Substitutions in a nanobody against a Nocardioides DUF7674 protein

The target is a DUF7674 domain-containing protein from Nocardioides: MSDEYQAFIDAVLEAAPEVGDALRAQGEDTAPDLEIPVLWLGLVGRAVATCLPRMSPDVASRVFGTVEHHLAHGSESMSTAVATGFLESVAGAVSADRLAPDLLAGVLGPESRAYIDAWDQFTLGRSSLEGS

The starting nanobody, numbered sequentially along its chain: QVQLQESGGGLVQAGDSLRLSCTTSGSTSNIAIYGWFRQAPGEEREFGASIGYLGLTRYADSVKGRFTISRDNAKNTVYLQMNSLKAEDTAVYYCAALSVGRGLTVSIRTYWGQGTQVTVSS

In silico complex, binder last:
């Protein structure tokens, strides 16, 4: 598997070791699943969504800055896996009422927000991240 | 480049079930999300259900609990199982596919099928 997936998870775990604990609690380990990277990034996104309500602002900024960087500047396969794996998982947590919309909205970079907004427009016809 | 073909529509009675299929072909490597939308006569097309690459689903409130979306990646097919059908479910049902593109920003392209008629009589 490319160095990109390992660089991503190393940066996330350095900023937020609790994400590693959340992955293990889900029955996963912290090594990337080299056969199905999109699934792996989805599982990481789920773990991050679980941790996010208790992350300090500095930690959340570093995690979501890493997400933004790989979405915007990664290879095509990496940016696709971030969007359709990681971002779909955190947006799914909001839609399932497992994560507050304003909490997620407060940490997303501009490309990450643009993806979720496009997905929300495609399905809801409105932003899931703006208050009612 | 992506082609979607719906099938499985028809005339049923209120309370019945019906299963729609959507077969995809063409360049599907960038398709992350599939959805089912519907359009009743004189109304705008409305969202029904969607399913992401990982199987995460989203449903409109009007169909939640009655409709189930699923996908079979090996067959390039998306299904909509519709249970407890009501007269207000009468519509043309469209399969949709979402492609993720790259440019200055992340972009979304939507592909639509031709639609299949579902008619629920009371």
């Amino acid at each position: 598997m490319s160095d990109e997936y390992q660089a991503f998870i190393d940066a996330v775990l350095e900023a937020a070791p609790e994400v590693g604990d959340a992955l293990r609690a889900q029955g996963e380990d912290t090594a990337p699943d080299l056969e199905i990277p999109v699934l792996w990034l989805g599982l990481v996104g789920r773990a991050v969504a679980t941790c996010l309500p208790r992350m300090s602002p500095d930690v959340a900024s570093r995690v979501f800055g890493t997400v933004e960087h790989h979405l915007a500047h990664g290879s095509e396969s990496m940016s696709t896996a971030v969007a359709t794996g990681f971002l779909e998982s955190v947006a799914g947590a909001v839609s399932a009422d497992r994560l507050a919309p304003d909490l997620l909205a407060g940490v997303l970079g501009p490309e990450s927000r643009a993806y979720i907004d496009a997905w929300d427009q495609f399905t809801l016809g409105r932003s899931s991240l703006e208050g009612s | 480049q992506v082609q979607l073909q719906e099938s499985g529509g028809g005339l049923v009675q209120a309370g019945d079930s019906l299963r729609l299929s959507c077969t995809t072909s063409g360049s599907t490597s960038n398709i992350a999300i599939y959805g089912w939308f519907r359009q009743a006569p004189g109304e705008e097309r409305e969202f029904g259900a969607s399913i992401g690459y990982l199987g995460l689903t989203r449903y409109a409130d009007s169909v939640k609990g009655r409709f189930t979306i699923s996908r079979d990646n090996a067959k390039n097919t998306v299904y909509l199982q519709m249970n407890s059908l009501k007269a207000e479910d009468t519509a043309v049902y469209y399969c949709a596919a979402l492609s993720v593109g790259r440019g200055l920003t992340v972009s979304i392209r939507t592909y639509w099928g031709q639609g299949t008629q579902v008619t629920v009589s009371s």

Every structure and binding outcome here is a computational prediction rather than a measurement.

Were the binder to take on Y53→Q in CDR2, the predicted result would be weaker binding. The tyrosine lies against target V38, whereas the glutamine rests on target T84. Giving up a hydrophobic contact may be the cost in this setting, and the starting design stays in place.

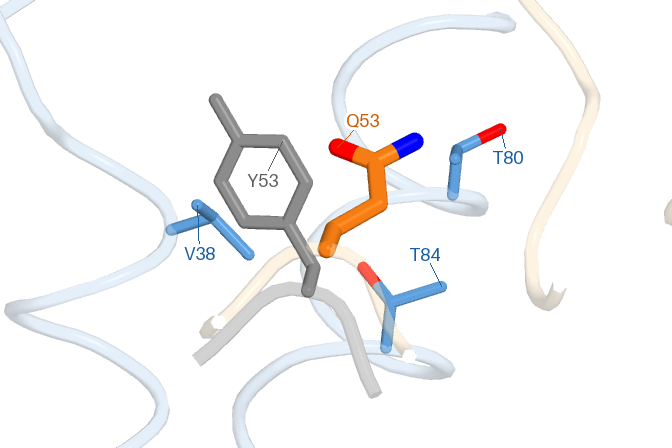
Y53→Q near target V38, T80 and T84, with the old side chain gray, the new one orange and target residues blue. Here and below, any dashes link polar atoms that lie close in one sampled model; only those that persist from model to model count as bonds in the text.

Predicted affinity after L104→Q in CDR3 is about the same. The leucine only grazes target E111 and the glutamine finds no lasting partner, although binder Y53 picks up target T84. Position 104 seems to contribute little, and the substitution is not kept.

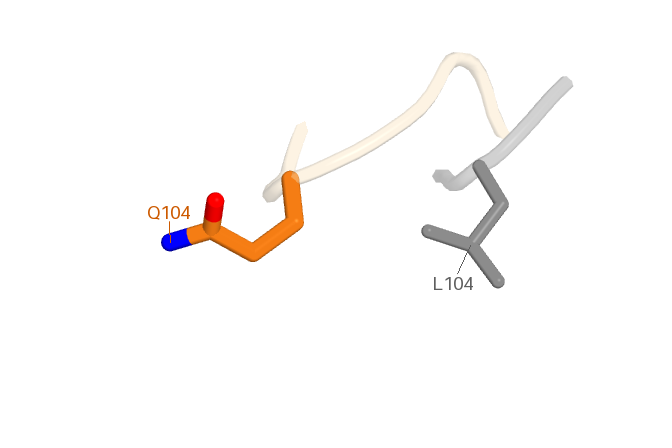
L104→Q, with the old binder laid onto the new pose and no target residue near enough to draw.

For the variant with L54→N, L98→A and R102→G, predicted binding deteriorates sharply. Beforehand, L54 in CDR2 sits against target V38, L39 and G42. In CDR3, L98 meets target F122, while R102 touches target S79 and hydrogen-bonds to the backbone of G74. The variant cannot be placed reliably and is dropped. Losing two hydrophobic side chains is a plausible cause, but the three effects cannot be separated.

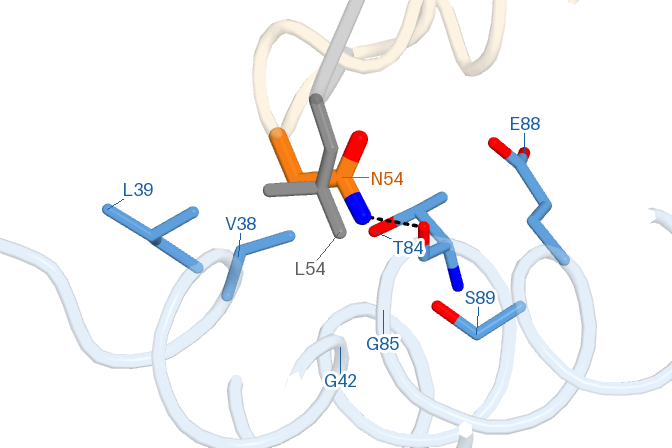
L54→N beside target V38, L39, G42, T84, G85, E88 and S89.

Introducing Y53→S, L56→N and T105→H would be expected to bring a large loss of binding. The original residues lean on target V38, E88 and E111, respectively. Two bulky CDR2 side chains become small and polar, which could loosen that loop's packing, but there is no trustworthy pose to check this against. The starting design remains the best design so far.

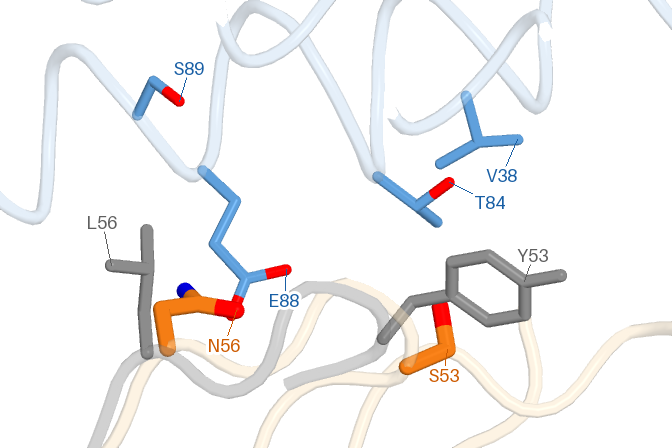
L56→N and Y53→S near target V38, T84, E88 and S89, with the variant laid onto the earlier pose.

Computed affinity after I33→P in CDR1, with G101→L and R102→H in CDR3, is reduced. Proline keeps the contact with target W119, and position 101 has no steady partner either way. H102 exchanges the arginine's bond to target G74 for one to S79 and packing against E76. Elsewhere, binder I31 gains target T80 and binder L56 loses target E88. These mixed changes single out no cause, and the variant is set aside.

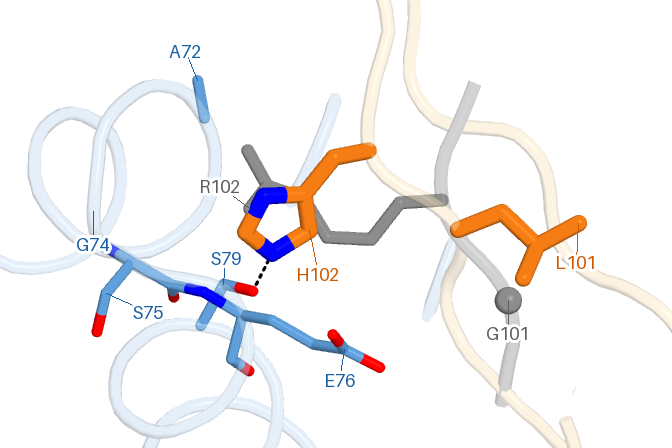
R102→H and G101→L near target A72, G74, S75, E76 and S79.

For the V106→L variant, binding probably improves. Valine at this CDR3 position reaches only target Y115, while leucine, one carbon longer, holds Y115 and also reaches target L71. A backbone hydrogen bond appears as well, from binder G55 to target E88. The larger side chain seems to fill a hydrophobic space more completely, and this becomes the best design so far.

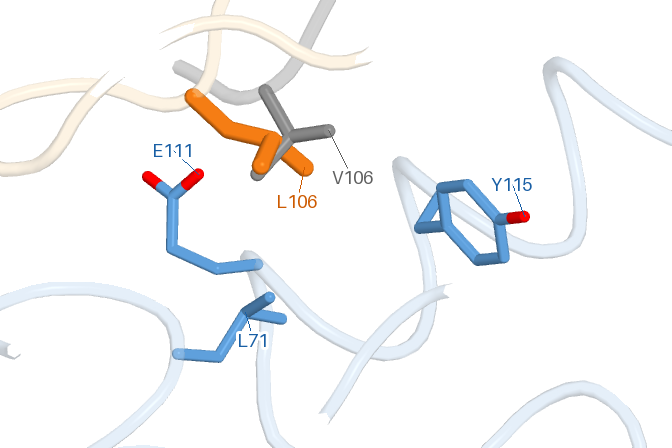
V106→L among target L71, E111 and Y115.

Were this design to add Y53→Q, T105→R and I108→F, the modelled result would be better binding. In CDR3, F108 keeps the isoleucine's contacts with target Y115 and A118 and extends along that helix to A114. R105 just brushes target E111, where threonine had no steady contact in this design. Q53 again trades target V38 for T84, retaining a backbone hydrogen bond to E88. Binder L54 gains target G42 and S89, and binder L98 gains A118, while binder V100 leaves target A83.

Since Y53→Q alone was unfavorable and R105 does so little, the likeliest contributor is F108, whose flat ring suits a surface left open by two alanines. That remains an inference, and all three substitutions carry forward.

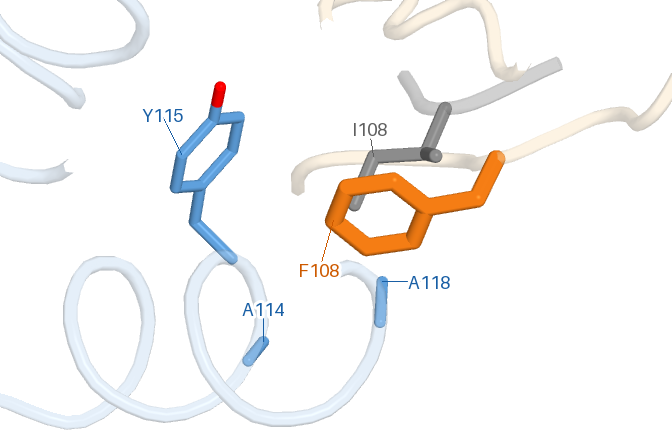
I108→F against target A114, Y115 and A118.

Predicted affinity after G55→T and L98→R is much reduced. Position 55 in CDR2 only skims target E88 with either residue. R98 still meets target F122 but loses the leucine's contact with A118. Binder F108 also loses target A114, and binder L54 loses target G42 and S89. A charge probably sits poorly on the nonpolar patch by position 98, though replacing glycine could also strain CDR2. Neither is kept.

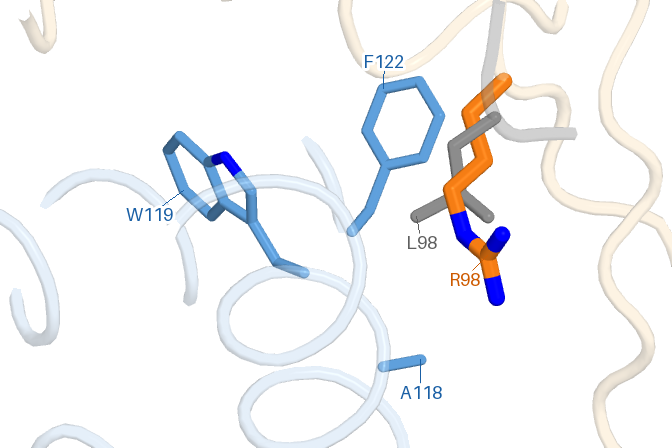
L98→R beside target A118, W119 and F122.

For the variant with F108→V and T110→I, binding probably deteriorates a great deal. In the best design so far, F108 covers target A114, Y115 and A118, and T110, further along CDR3, touches target F122. The variant yields no dependable pose and is discarded. Valine may be too short to replace the ring, but the isoleucine could share the blame.

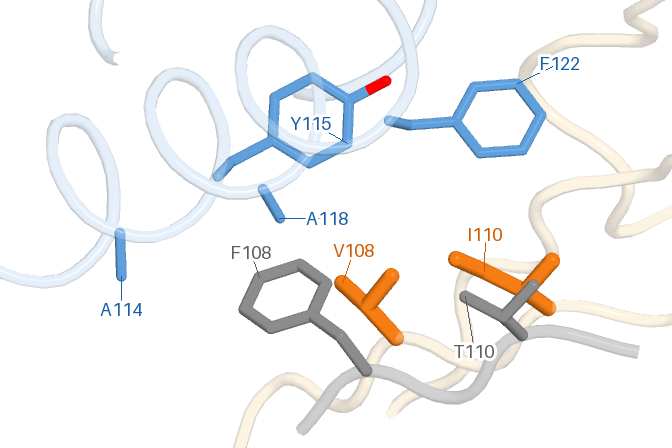
F108→V and T110→I near target A114, Y115, A118 and F122.

With Q53→F, R105→S and F108→G, the expected result would be a large loss of binding. F53 moves from target T84 to V38 and keeps its backbone bond to E88, while neither S105 nor G108 holds on to the target. Binder L54 loses target V38 and G42, and binder L106 shifts from target L71 to Q121. New contacts from binder V100 and R102 apparently do not compensate. Removing the ring at 108 is the most conspicuous change, though it is not isolated, and the variant is dropped.

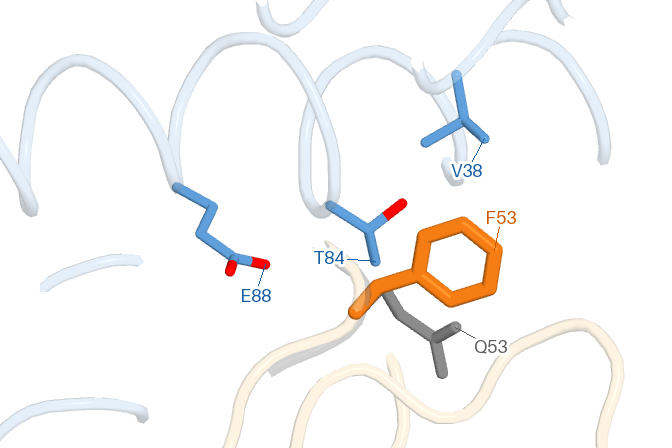
Q53→F near target V38, T84 and E88.

Modelled affinity after S50→E and L98→A is greatly reduced. S50 in CDR2 lies just within reach of target T123, and L98 rests on target A118 and F122. Glutamate may force bulk and charge into a tight space, and alanine may leave a cavity. With no reliable placement of the variant, both ideas are conjecture. The best design so far is unchanged.

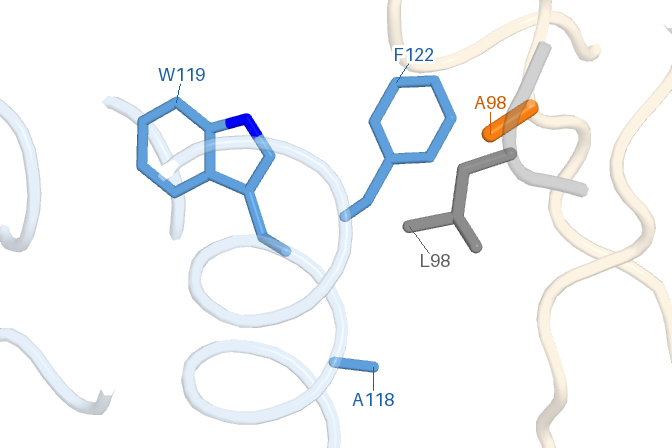
L98→A beside target A118, W119 and F122.

For the variant with L54→I and R102→H, binding probably improves. I54 keeps target V38, G42, E88 and S89, along with the backbone bond to E88, and exchanges G85 for L39. Arginine at 102 touched target S79 and bonded to the backbone of A72 and G74. Histidine instead lies against target E76 and hydrogen-bonds to S79 and T80.

A compact polar ring suits those two hydroxyl groups, while isoleucine preserves the hydrophobic character of position 54. R102→H also appeared in an earlier, less favorable combination, so neither substitution can take the credit alone. Both enter the best design so far.

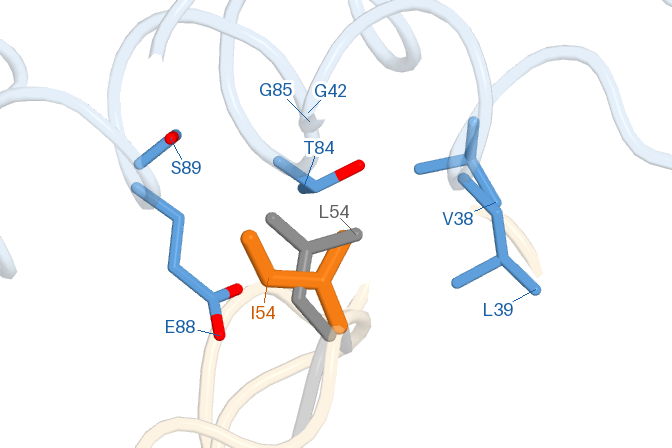
L54→I among target V38, L39, G42, T84, G85, E88 and S89.

Were the binder to take on H102→T, predicted binding would hardly change. Threonine touches target S79 but gives up both hydrogen bonds and the contact with E76. Meanwhile binder L104 gains target H73, and binder L106 gains target Y115. Either the new packing compensates or the histidine's bonds are worth little, as is common where water competes for them. H102 stays.

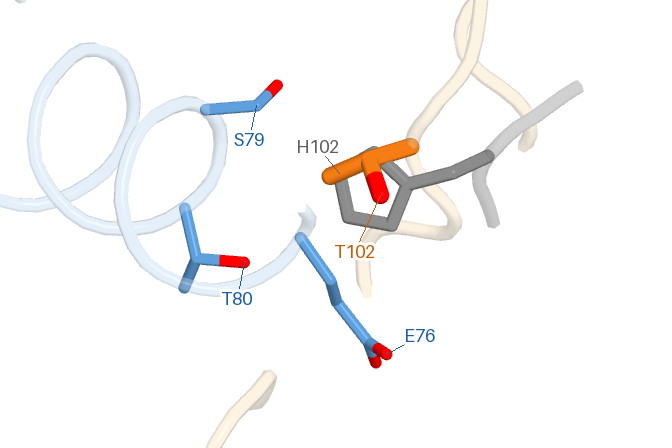
H102→T near target E76, S79 and T80.

Expected affinity after Q53→F, I54→L and L106→S is far lower. The CDR2 contacts largely survive: F53 adds target V38, L54 trades target S89 for G85, and both keep their backbone bonds to E88. S106, however, loses the leucine's packing against target L71 and E111 and its backbone bond to E111. Binder H102 also loses its bonds to target S79 and T80. This suggests that a small polar residue at 106 cannot anchor CDR3, although the other substitutions may contribute. None is retained.

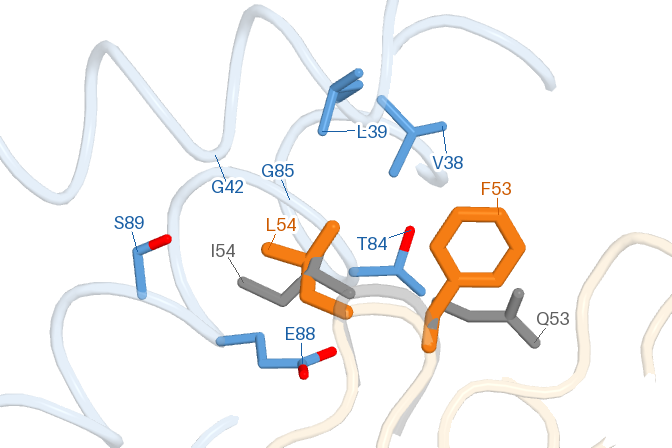
I54→L and Q53→F beside target V38, L39, G42, T84, G85, E88 and S89.

For the F108→D variant, computed binding deteriorates severely. Aspartate keeps none of the ring's contacts with target A114, Y115 and A118, presumably because a short, charged side chain is costly to bury on a nonpolar surface. The disturbance spreads: binder N30 loses its hydrogen bond to target T80, and binder H102 loses E76 and S79 on the target, though binder L106 gains target Q121. This single substitution isolates the importance of position 108, and phenylalanine stays.

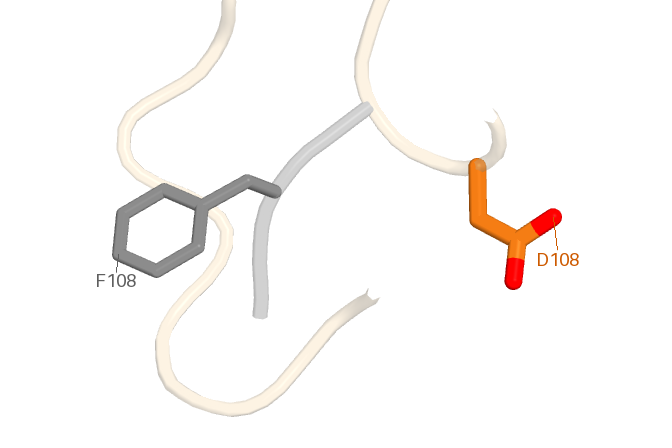
F108→D, with the old binder laid onto the new pose and no target residue near enough to draw.

Were the binder to take on L98→R alone, the predicted result would be a large loss of binding. As before, arginine keeps target F122 but not A118, and binder F108 slips off target A114. Binder N30 also loses its bond to target T80, while binder L106 gains target Y115. The substitution is therefore damaging without G55→T, probably because its long, charged side chain disrupts the hydrophobic packing around target A118. Leucine is retained.

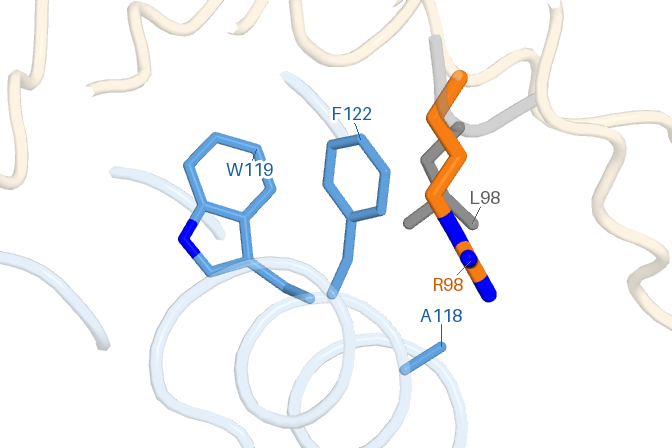
L98→R near target A118, W119 and F122.

The best design overall carries Y53→Q, L54→I, R102→H, T105→R, V106→L and I108→F. It is predicted to bind far better than the starting nanobody, with a confidently modelled interface.

Its sequence is: QVQLQESGGGLVQAGDSLRLSCTTSGSTSNIAIYGWFRQAPGEEREFGASIGQIGLTRYADSVKGRFTISRDNAKNTVYLQMNSLKAEDTAVYYCAALSVGHGLRLSFRTYWGQGTQVTVSS

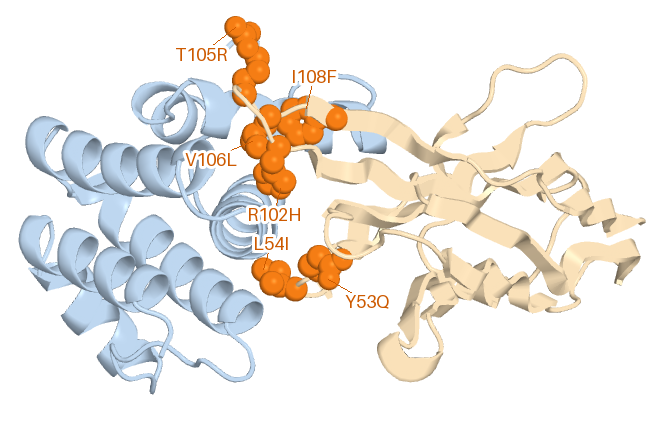
The final complex, with the target pale blue, the binder pale orange and side chains that differ from the start as orange spheres.

The predictions chiefly favor hydrophobic coverage of the target's helical surface from E111 to F122. That means an aromatic ring at binder position 108 over target A114, Y115 and A118, a leucine at 98 against target A118 and F122, and a leucine at 106, long enough to reach target L71. Binder I33, F37, A96 and T110 complete the packing around target W119 and F122. Nearby, binder R58 forms a salt bridge with target D120 and hydrogen bonds to S95 and T123, though no variant tests its importance.

In CDR2, the predictions favor a branched hydrophobic residue at 54 against target V38, L39 and G42, with binder residues 53 to 56 making backbone hydrogen bonds to target E88. The best side chain at 53 is unsettled, since glutamine was unfavorable alone and was carried forward only in combination. There is more freedom at binder 102, where histidine and threonine serve about equally, and at 104, which tolerates glutamine.

The clearest things to avoid are arginine at binder 98 and aspartate at 108, each of which greatly weakens predicted binding on its own. Small or polar replacements at 54, 56 and 106, and smaller side chains at 98 and 108, also look unfavorable, though that evidence comes from combined substitutions.